The target is a DUF4242 domain-containing protein from Actinomycetes.

Target sequence: MYLAIVTLVPGAATPRQPIDEQVLVDVLWTRVTPTDRIEHISTAVSADVIELGFYVHAENRREADRAARSIGDRACGTVPVLREWRPAPGARDQ

Starting nanobody, numbered sequentially along its chain: DVQLQASGGGSVQAGGSLRLSCVASQNILSFLAMGWYRQVPGSQRERVALIGDDNTRYAGSVEGRFTISRDNAKNSIYLQMNNLKPEDSAVYYCRALLTTSYWGQGTQVTVSS

A model of the two together, with the target as the first chain:
């Protein structure tokens, strides 16, 4: 099992609404599927960053990170309160 | 202001069934998700079942026995509870999720041996 983290950052000049951490966890549960093989979800919300933690039952780190990124992208596309956030441009998966 | 009215609780023997209902004061399509939670005295509320746009989730202890569903025309969600066990005895709450959450009043479920 692997912990994979998706980091969200706010869009430039975009107003941010407060987001309840426990609400966000439960909303995320409605955006994963059984094939994502998620055992646990955690979130940490601050003024400048949202961190989504996914505990993935995957074969390796790379597979877990891809699953978490897919869920993060889906969440930003389908959860209105996250539309003003985007996944951070981080190191690319090689 | 969002109001949620839960109903359908009661007493039943182990192995029995109950169906809970929760009616919202507004169009439930405006919520990010809805769900059922339960609480036994002395414990925190635990998540039982969630329903979003495309899927449902269940606590492991109820999977295969409980089914959450919704009826958009009636602004309602339901929890069908089959093969009830004494461990399922609790106050059941419905919840609607937006930027914060809204809770219904509880409905008591009591399962006797």
């Amino acid at each position: 099992m692997y912990l994979a983290i998706v980091t969200l950052v706010p869009g430039a000049a975009t107003p941010r609404q407060p987001i309840d951490e426990q609400v966000l966890v439960d909303v995320l549960w409605t955006r994963v599927t059984p094939t994502d093989r998620i055992e646990h979800i955690s979130t940490a919300v601050s003024a400048d960053v949202i961190e989504l933690g996914f505990y993935v039952h995957a074969e390796n780190r790379r597979e877990a990170d891809r699953a978490a990124r897919s869920i993060g992208d889906r969440a930003c596309g389908t959860v209105p309160v996250l539309r003003e956030w985007r996944p951070a441009p981080g190191a690319r998966d090689q | 202001d969002v109001q949620l009215q839960a109903s359908g609780g009661g007493s039943v023997q182990a192995g029995g069934s109950l169906r809970l209902s929760c009616v919202a004061s507004q169009n439930i399509l405006s919520f990010l998700a809805m769900g059922w939670y339960r609480q036994v005295p002395g414990s925190q509320r635990e998540r039982v079942a969630l329903i979003g746009d495309d899927n449902t989730r269940y606590a492991g202890s109820v999977e295969g026995r409980f089914t959450i569903s919704r009826d958009n025309a009636k602004n309602s969600i339901y929890l069908q509870m089959n093969n009830l066990k004494p461990e399922d005895s609790a106050v059941y709450y419905c919840r609607a999720l937006l930027t914060t959450s809204y809770w219904g009043q509880g409905t008591q479920v009591t399962v006797s041996s």

The structures here are computed, so read every effect on binding as a prediction rather than a measurement.

## Round 1: positions 50 and 53

Tighter or looser binding after L50V/D53Y? Looser, by prediction, so the starting design remains our template, the best design so far. In the nanobody's CDR2, Leu50 rests against Asp26 and Thr30 of a target helix, while Asp53 grazes the target's Arg31. Valine may fall short of the helix, and tyrosine trades a charge for bulk. The variant has no reliable modelled placement, and either edit could be responsible.

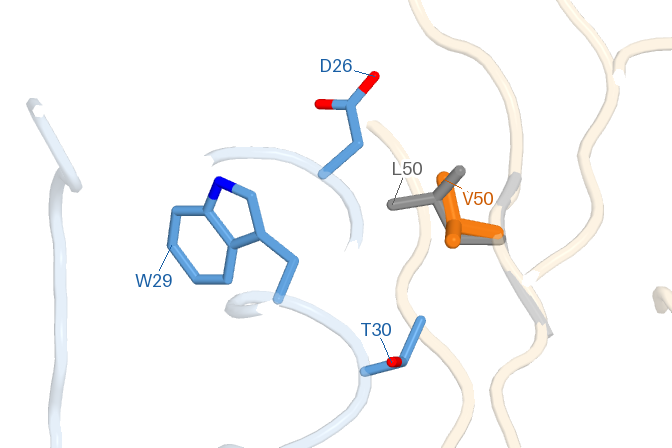
L50V laid onto the template's pose near target Asp26, Trp29 and Thr30, with the old side chain gray, the new one orange and the target's residues blue. Dashes in these pictures mark polar contacts in a single prediction; the text follows the consensus of the predictions, so the two can differ.

## Round 2: positions 32 and 95

Is binding preserved in the L32I/R95K variant? No, the prediction is that it's reduced. Leu32 in CDR1 lies against the target's Val27 and Pro80 and makes a backbone hydrogen bond to its Arg31. Arg95 in CDR3 forms a salt bridge with target Asp26. The new contacts are uncertain, but isoleucine branches closer to the backbone, and lysine lacks arginine's broad hydrogen-bonding tip, so even these conservative swaps could spoil the fit.

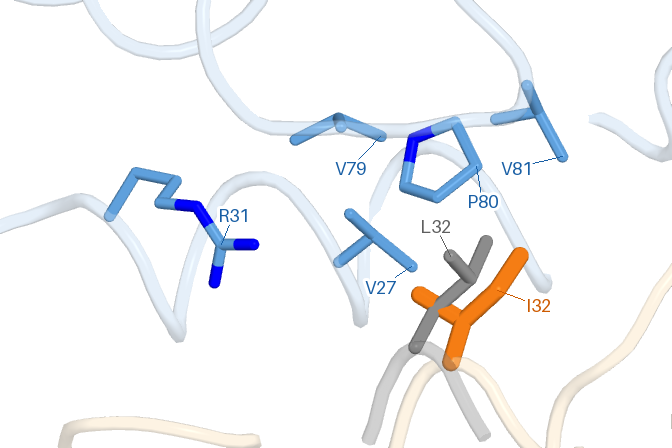
L32I beside target Val27, Arg31, Val79 and Pro80.

## Round 3: positions 95 and 97

Is R95Y/L97M favourable or unfavourable for binding? Unfavourable, in the model. Neutral tyrosine cannot replace the salt bridge from Arg95 to target Asp26. Methionine, also in CDR3, is more flexible than Leu97, which nestles against the target's Val23, Asp26 and Val27. The lost charge is a plausible cause, though the variant cannot be positioned with confidence and neither edit is tested alone.

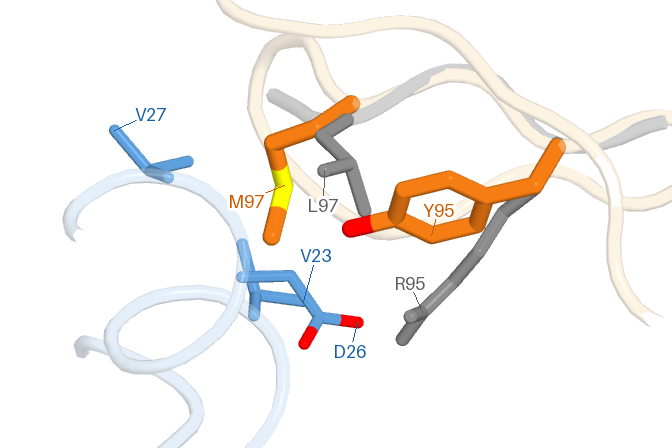
R95Y/L97M laid onto the template's pose at target Val23, Asp26 and Val27.

## Round 4: positions 95 and 97 again

Does R95H/L97I tighten or loosen binding? It is predicted to loosen it, and the binding geometry becomes uncertain. Histidine is shorter than arginine and mostly uncharged at neutral pH, making it a poor partner for target Asp26. Isoleucine stays hydrophobic but presents a different shape to the target's valines. Either change may matter, and we keep Arg95 and Leu97.

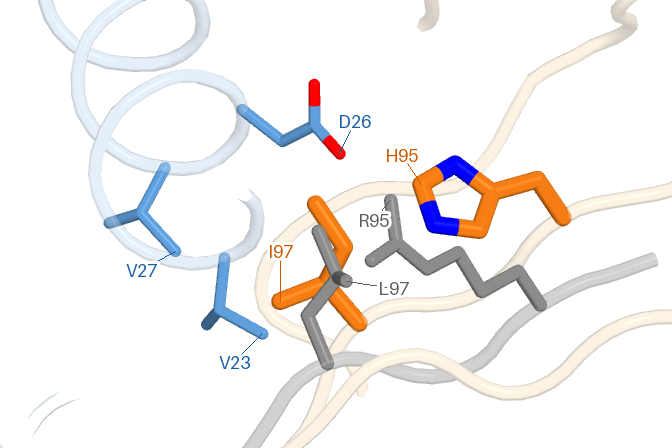
R95H/L97I next to target Val23, Asp26 and Val27.

## Round 5: position 57

Does binding hold up with R57L? No, it's expected to weaken. Arg57 in CDR2 leans on the target's Trp29, and arginine can pair well with an aromatic ring. Leucine might seem a reasonable neighbour for tryptophan too, yet this variant finds no dependable placement. The contacts do not tell us why.

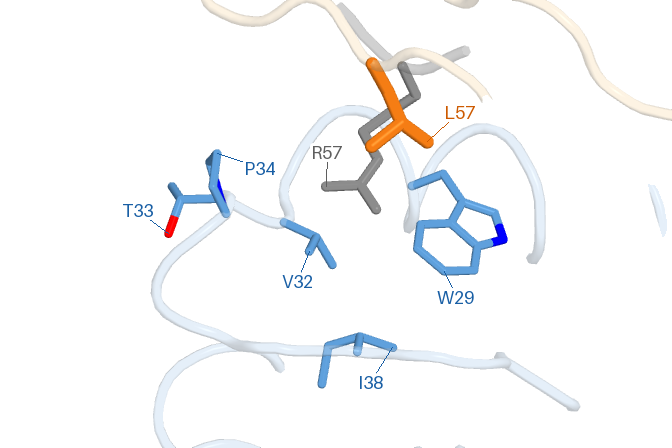
R57L with target Trp29, Val32, Thr33 and Pro34.

## Round 6: positions 52 and 99

Does G52K/T99L help or hurt binding? It hurts, according to the prediction. Gly52 in CDR2 only brushes the target's Thr30 and Arg31, and Thr99 in CDR3 skims the target loop from Gln17 to Asp20, along with Val81. Both edits add bulk at close quarters. With the new contacts unresolved, we cannot say which is unwelcome, and the template stands.

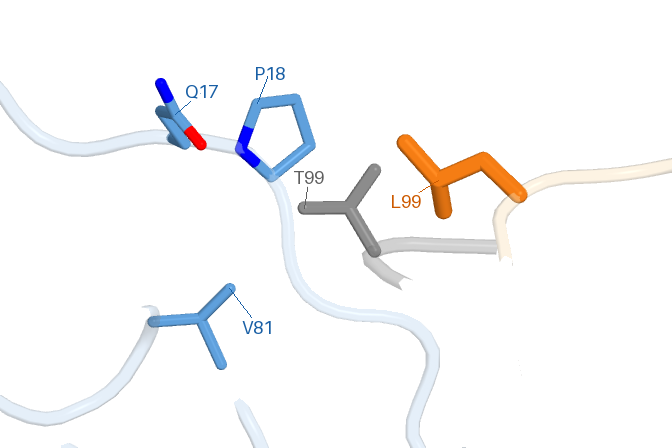
T99L laid onto the template's pose near target Gln17, Pro18 and Val81.

## Round 7: positions 30 and 57

Tighter or looser after S30T/R57A? Tighter, as modelled, and this becomes the template. The binder's residue 30, in CDR1, has no lasting target contact as either serine or threonine. Ala57 still touches target Trp29, so that contact does not require a long side chain.

Elsewhere, the binder's Leu32 now reaches target Val79, and its framework Arg47 gains contact with Trp29. The nanobody may be settling a little differently, but we cannot divide the credit between the edits.

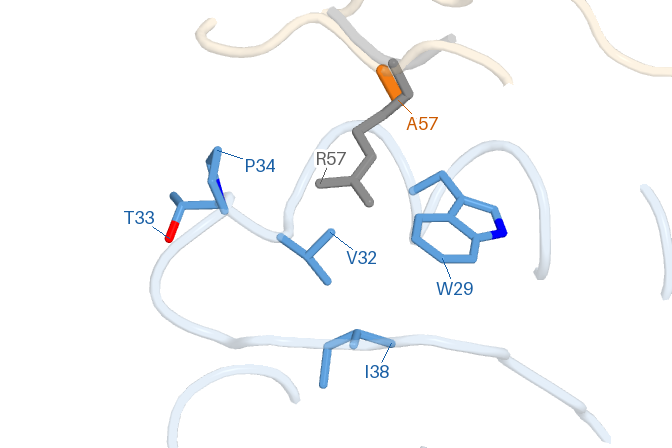
R57A with target Trp29, Val32, Thr33 and Pro34.

## Round 8: position 97

Is binding preserved with L97W? No, it's predicted to fall sharply, and no trustworthy arrangement of the complex emerges. Leu97 fits against the target's Val23, Asp26 and Val27, and tryptophan is probably too large for that spot. Together with the methionine and isoleucine variants, this suggests that shape matters here as well as hydrophobicity. Leucine stays.

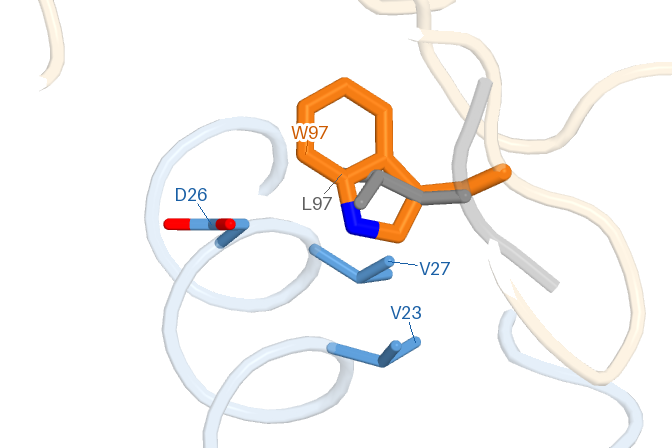
L97W against target Val23, Asp26 and Val27.

## Round 9: position 55

Is N55H favourable or unfavourable? Favourable, by prediction, and we carry it forward. In the template, Asn55 of CDR2 touches target Thr30 and hydrogen-bonds to the target backbone at Thr30 and Val32. Histidine gives up those bonds and lies against the target's Thr30, Arg31 and Thr33. Its broader contact may compensate, or the asparagine's bonds may simply have been worth little, since water offers similar ones.

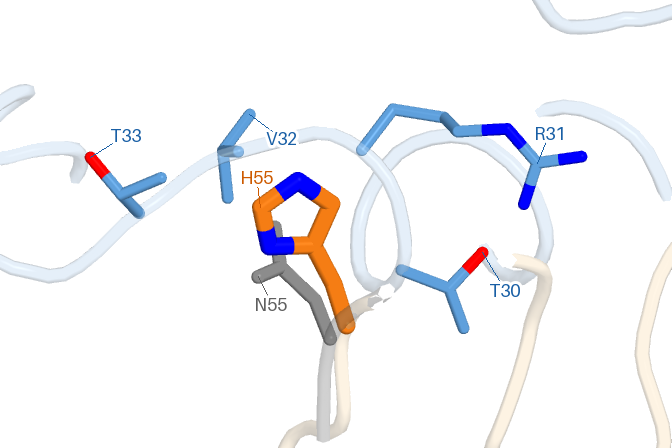
N55H alongside target Thr30, Arg31, Val32 and Thr33.

## Round 10: positions 52 and 55

Do we get tighter or looser binding from G52K/H55S? Tighter, the model says, and both edits enter the template. Lys52 now sits against target Thr30, which glycine only brushed, while Ser55 keeps just a glancing contact there. The histidine's wider contact is therefore dispensable in this setting. Perhaps the small serine leaves room for lysine, though neither edit is isolated. Notice that G52K also appears in round 6, with a different partner and template and the opposite result.

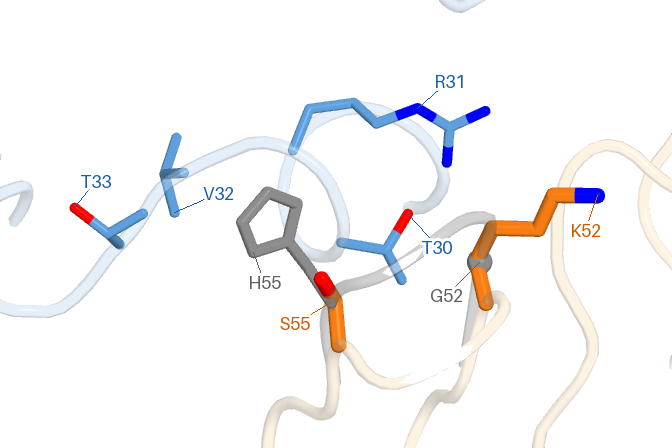
G52K/H55S near target Thr30, Arg31, Val32 and Thr33.

## Round 11: positions 50 and 99

Does the L50W/T99L variant preserve binding? No, predicted binding is much weaker, and the variant's position is in doubt. Tryptophan may crowd the target's Asp26 and Thr30, where Leu50 fits. Thr99 now makes a backbone-to-backbone hydrogen bond with target Asp20. Leucine has the same backbone atoms, but its larger side chain could push the loops apart. T99L has lost in both its pairings, which makes it suspect without proving it the cause.

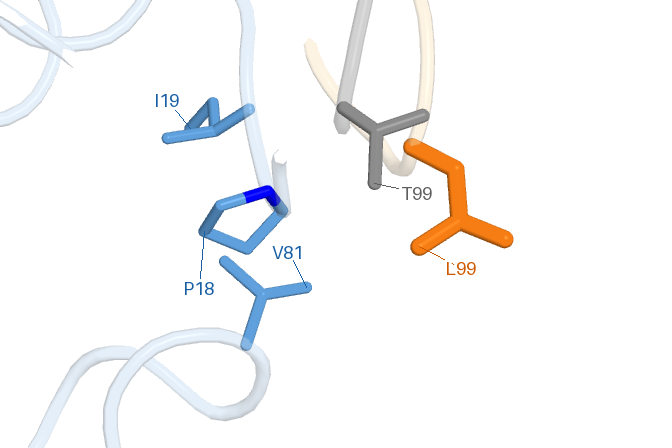
T99L laid onto the template's pose near target Pro18, Ile19 and Val81.

## Round 12: positions 32 and 50

Is L32M/L50F good or bad for binding? Decidedly bad, as computed, with no convincing placement. Leu32 spans the target's Val27, Val79 and Pro80, and Leu50 covers its Asp26 and Thr30. Methionine and phenylalanine keep these positions nonpolar but change their outlines. Smaller and larger replacements at binder position 50 have all lost, hinting at a close fit, though each comes with a second edit.

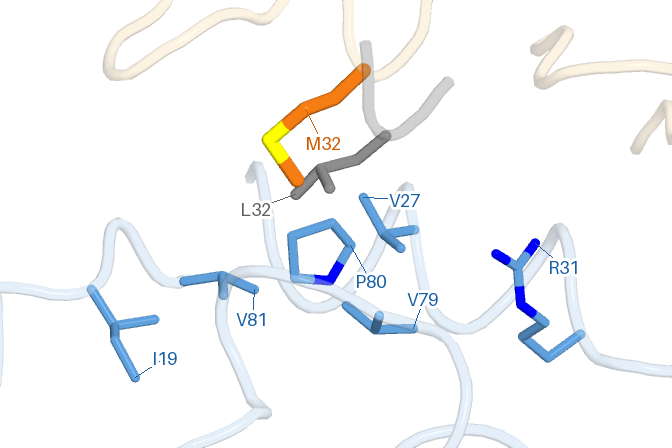
L32M among target Val27, Arg31, Val79 and Pro80.

## Round 13: position 51

Tighter or looser with I51Y? Far looser, by prediction. Ile51 in CDR2 makes only marginal contact with target Thr30, and the tyrosine variant cannot be reliably placed, so the contacts explain little. This isoleucine usually points into a nanobody's core, where tyrosine might distort the strand carrying Leu50 and Lys52. We keep Ile51.

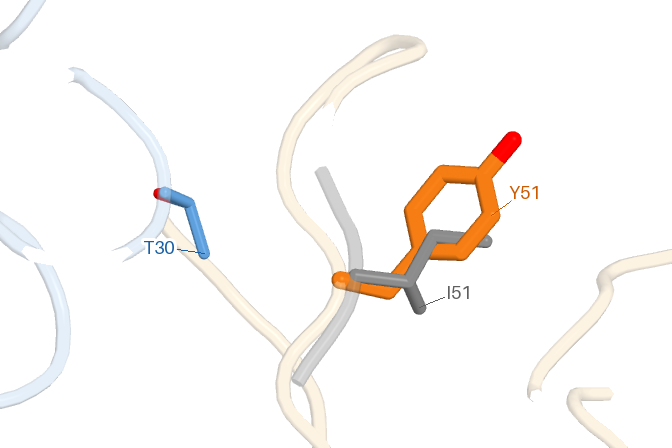
I51Y laid onto the template's pose near target Thr30.

## Round 14: position 29

Is binding preserved after L29S? Preserved and improved, in the model, so serine joins the template. Neither leucine nor serine at this CDR1 position stays in touch with the target, and the contacts do not account for the gain. An indirect effect on the loop carrying the binder's Leu32 is possible.

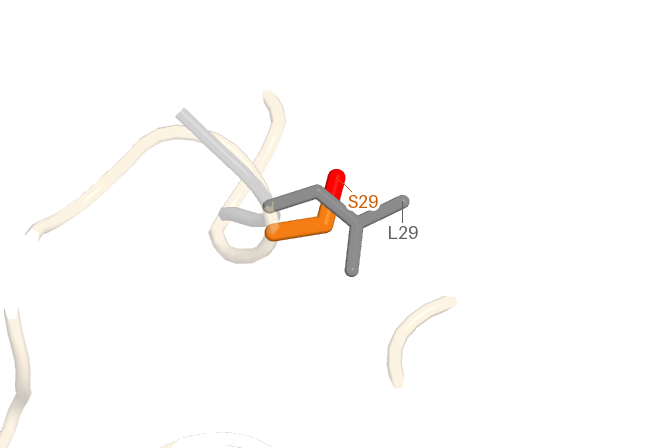
L29S, with no target residue near enough to be drawn.

## Round 15: position 57

Is A57K favourable or unfavourable? Neither; the predicted effect looks neutral, and Ala57 stays. Lysine touches target Trp29 just as alanine does, and its added length and charge bring no evident benefit. Since lysine is tolerated here while leucine loses on an earlier template, size alone cannot explain this position.

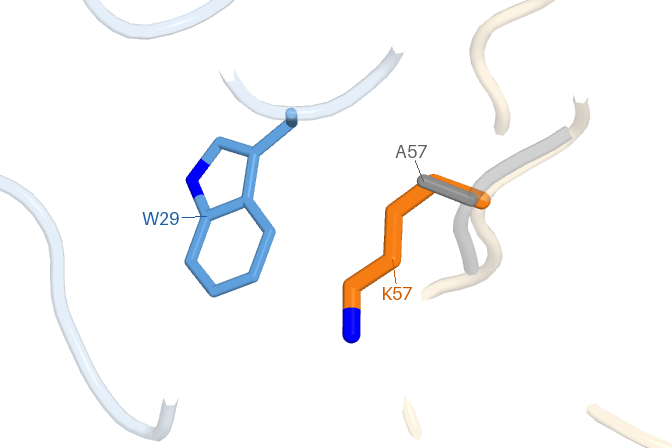
A57K beside target Trp29.

## Round 16: positions 57 and 98

Does A57V/L98G make binding tighter or looser? Much looser, the prediction says, so neither edit is kept. Val57 retains the contact with target Trp29 and adds Thr30. In CDR3, Leu98 lightly touches the target's Ile19 and Val23, while glycine grazes only Val23. Glycine may make the loop between the binder's Leu97 and Thr99 too flexible, or branched valine may sit awkwardly. An added contact does not guarantee a better design.

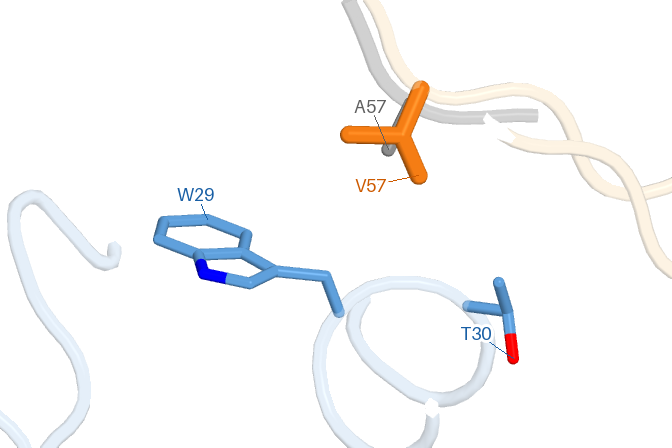
A57V beside target Trp29 and Thr30.

## What this target wants

The best design is the template from round 14. It carries L29S/S30T/G52K/N55S/R57A relative to the start, is predicted to bind far better, and has a confidently modelled interface.

Final sequence: DVQLQASGGGSVQAGGSLRLSCVASQNISTFLAMGWYRQVPGSQRERVALIKDDSTAYAGSVEGRFTISRDNAKNSIYLQMNNLKPEDSAVYYCRALLTTSYWGQGTQVTVSS

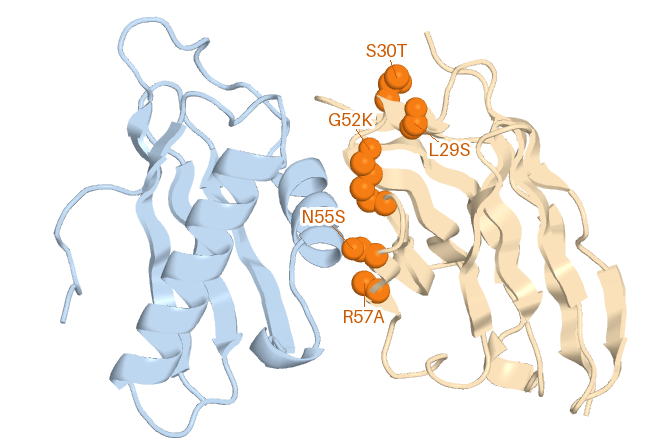
The whole final complex, with the target pale blue, the binder pale orange and the side chains that differ from the start as orange spheres.

The predictions favour a binder that surrounds Asp26 on the target's helix with polar partners: salt bridges from Arg47 and Arg95, and a hydrogen bond from framework Tyr37. Around these, they favour three leucines. Leu97 meets the target's Val23 and Val27, Leu50 covers its Asp26 and Thr30, and Leu32 joins its Val27 to the loop at Val79 and Pro80. Backbone hydrogen bonds run from the binder's Leu32 to target Arg31 and from its Thr99 to target Asp20.

The room for change lies around that core. Alanine or lysine at binder position 57 suits target Trp29, Lys52 paired with a small Ser55 suits target Thr30, and CDR1 can matter even where it makes no steady contact.

The modelled results argue against large aromatics at binder positions 51 and 97, and against leucine at 57. On the weaker evidence of paired edits, they also discourage replacing Arg95, Leu32 or Leu50, putting leucine at 99, and combining Val57 with Gly98.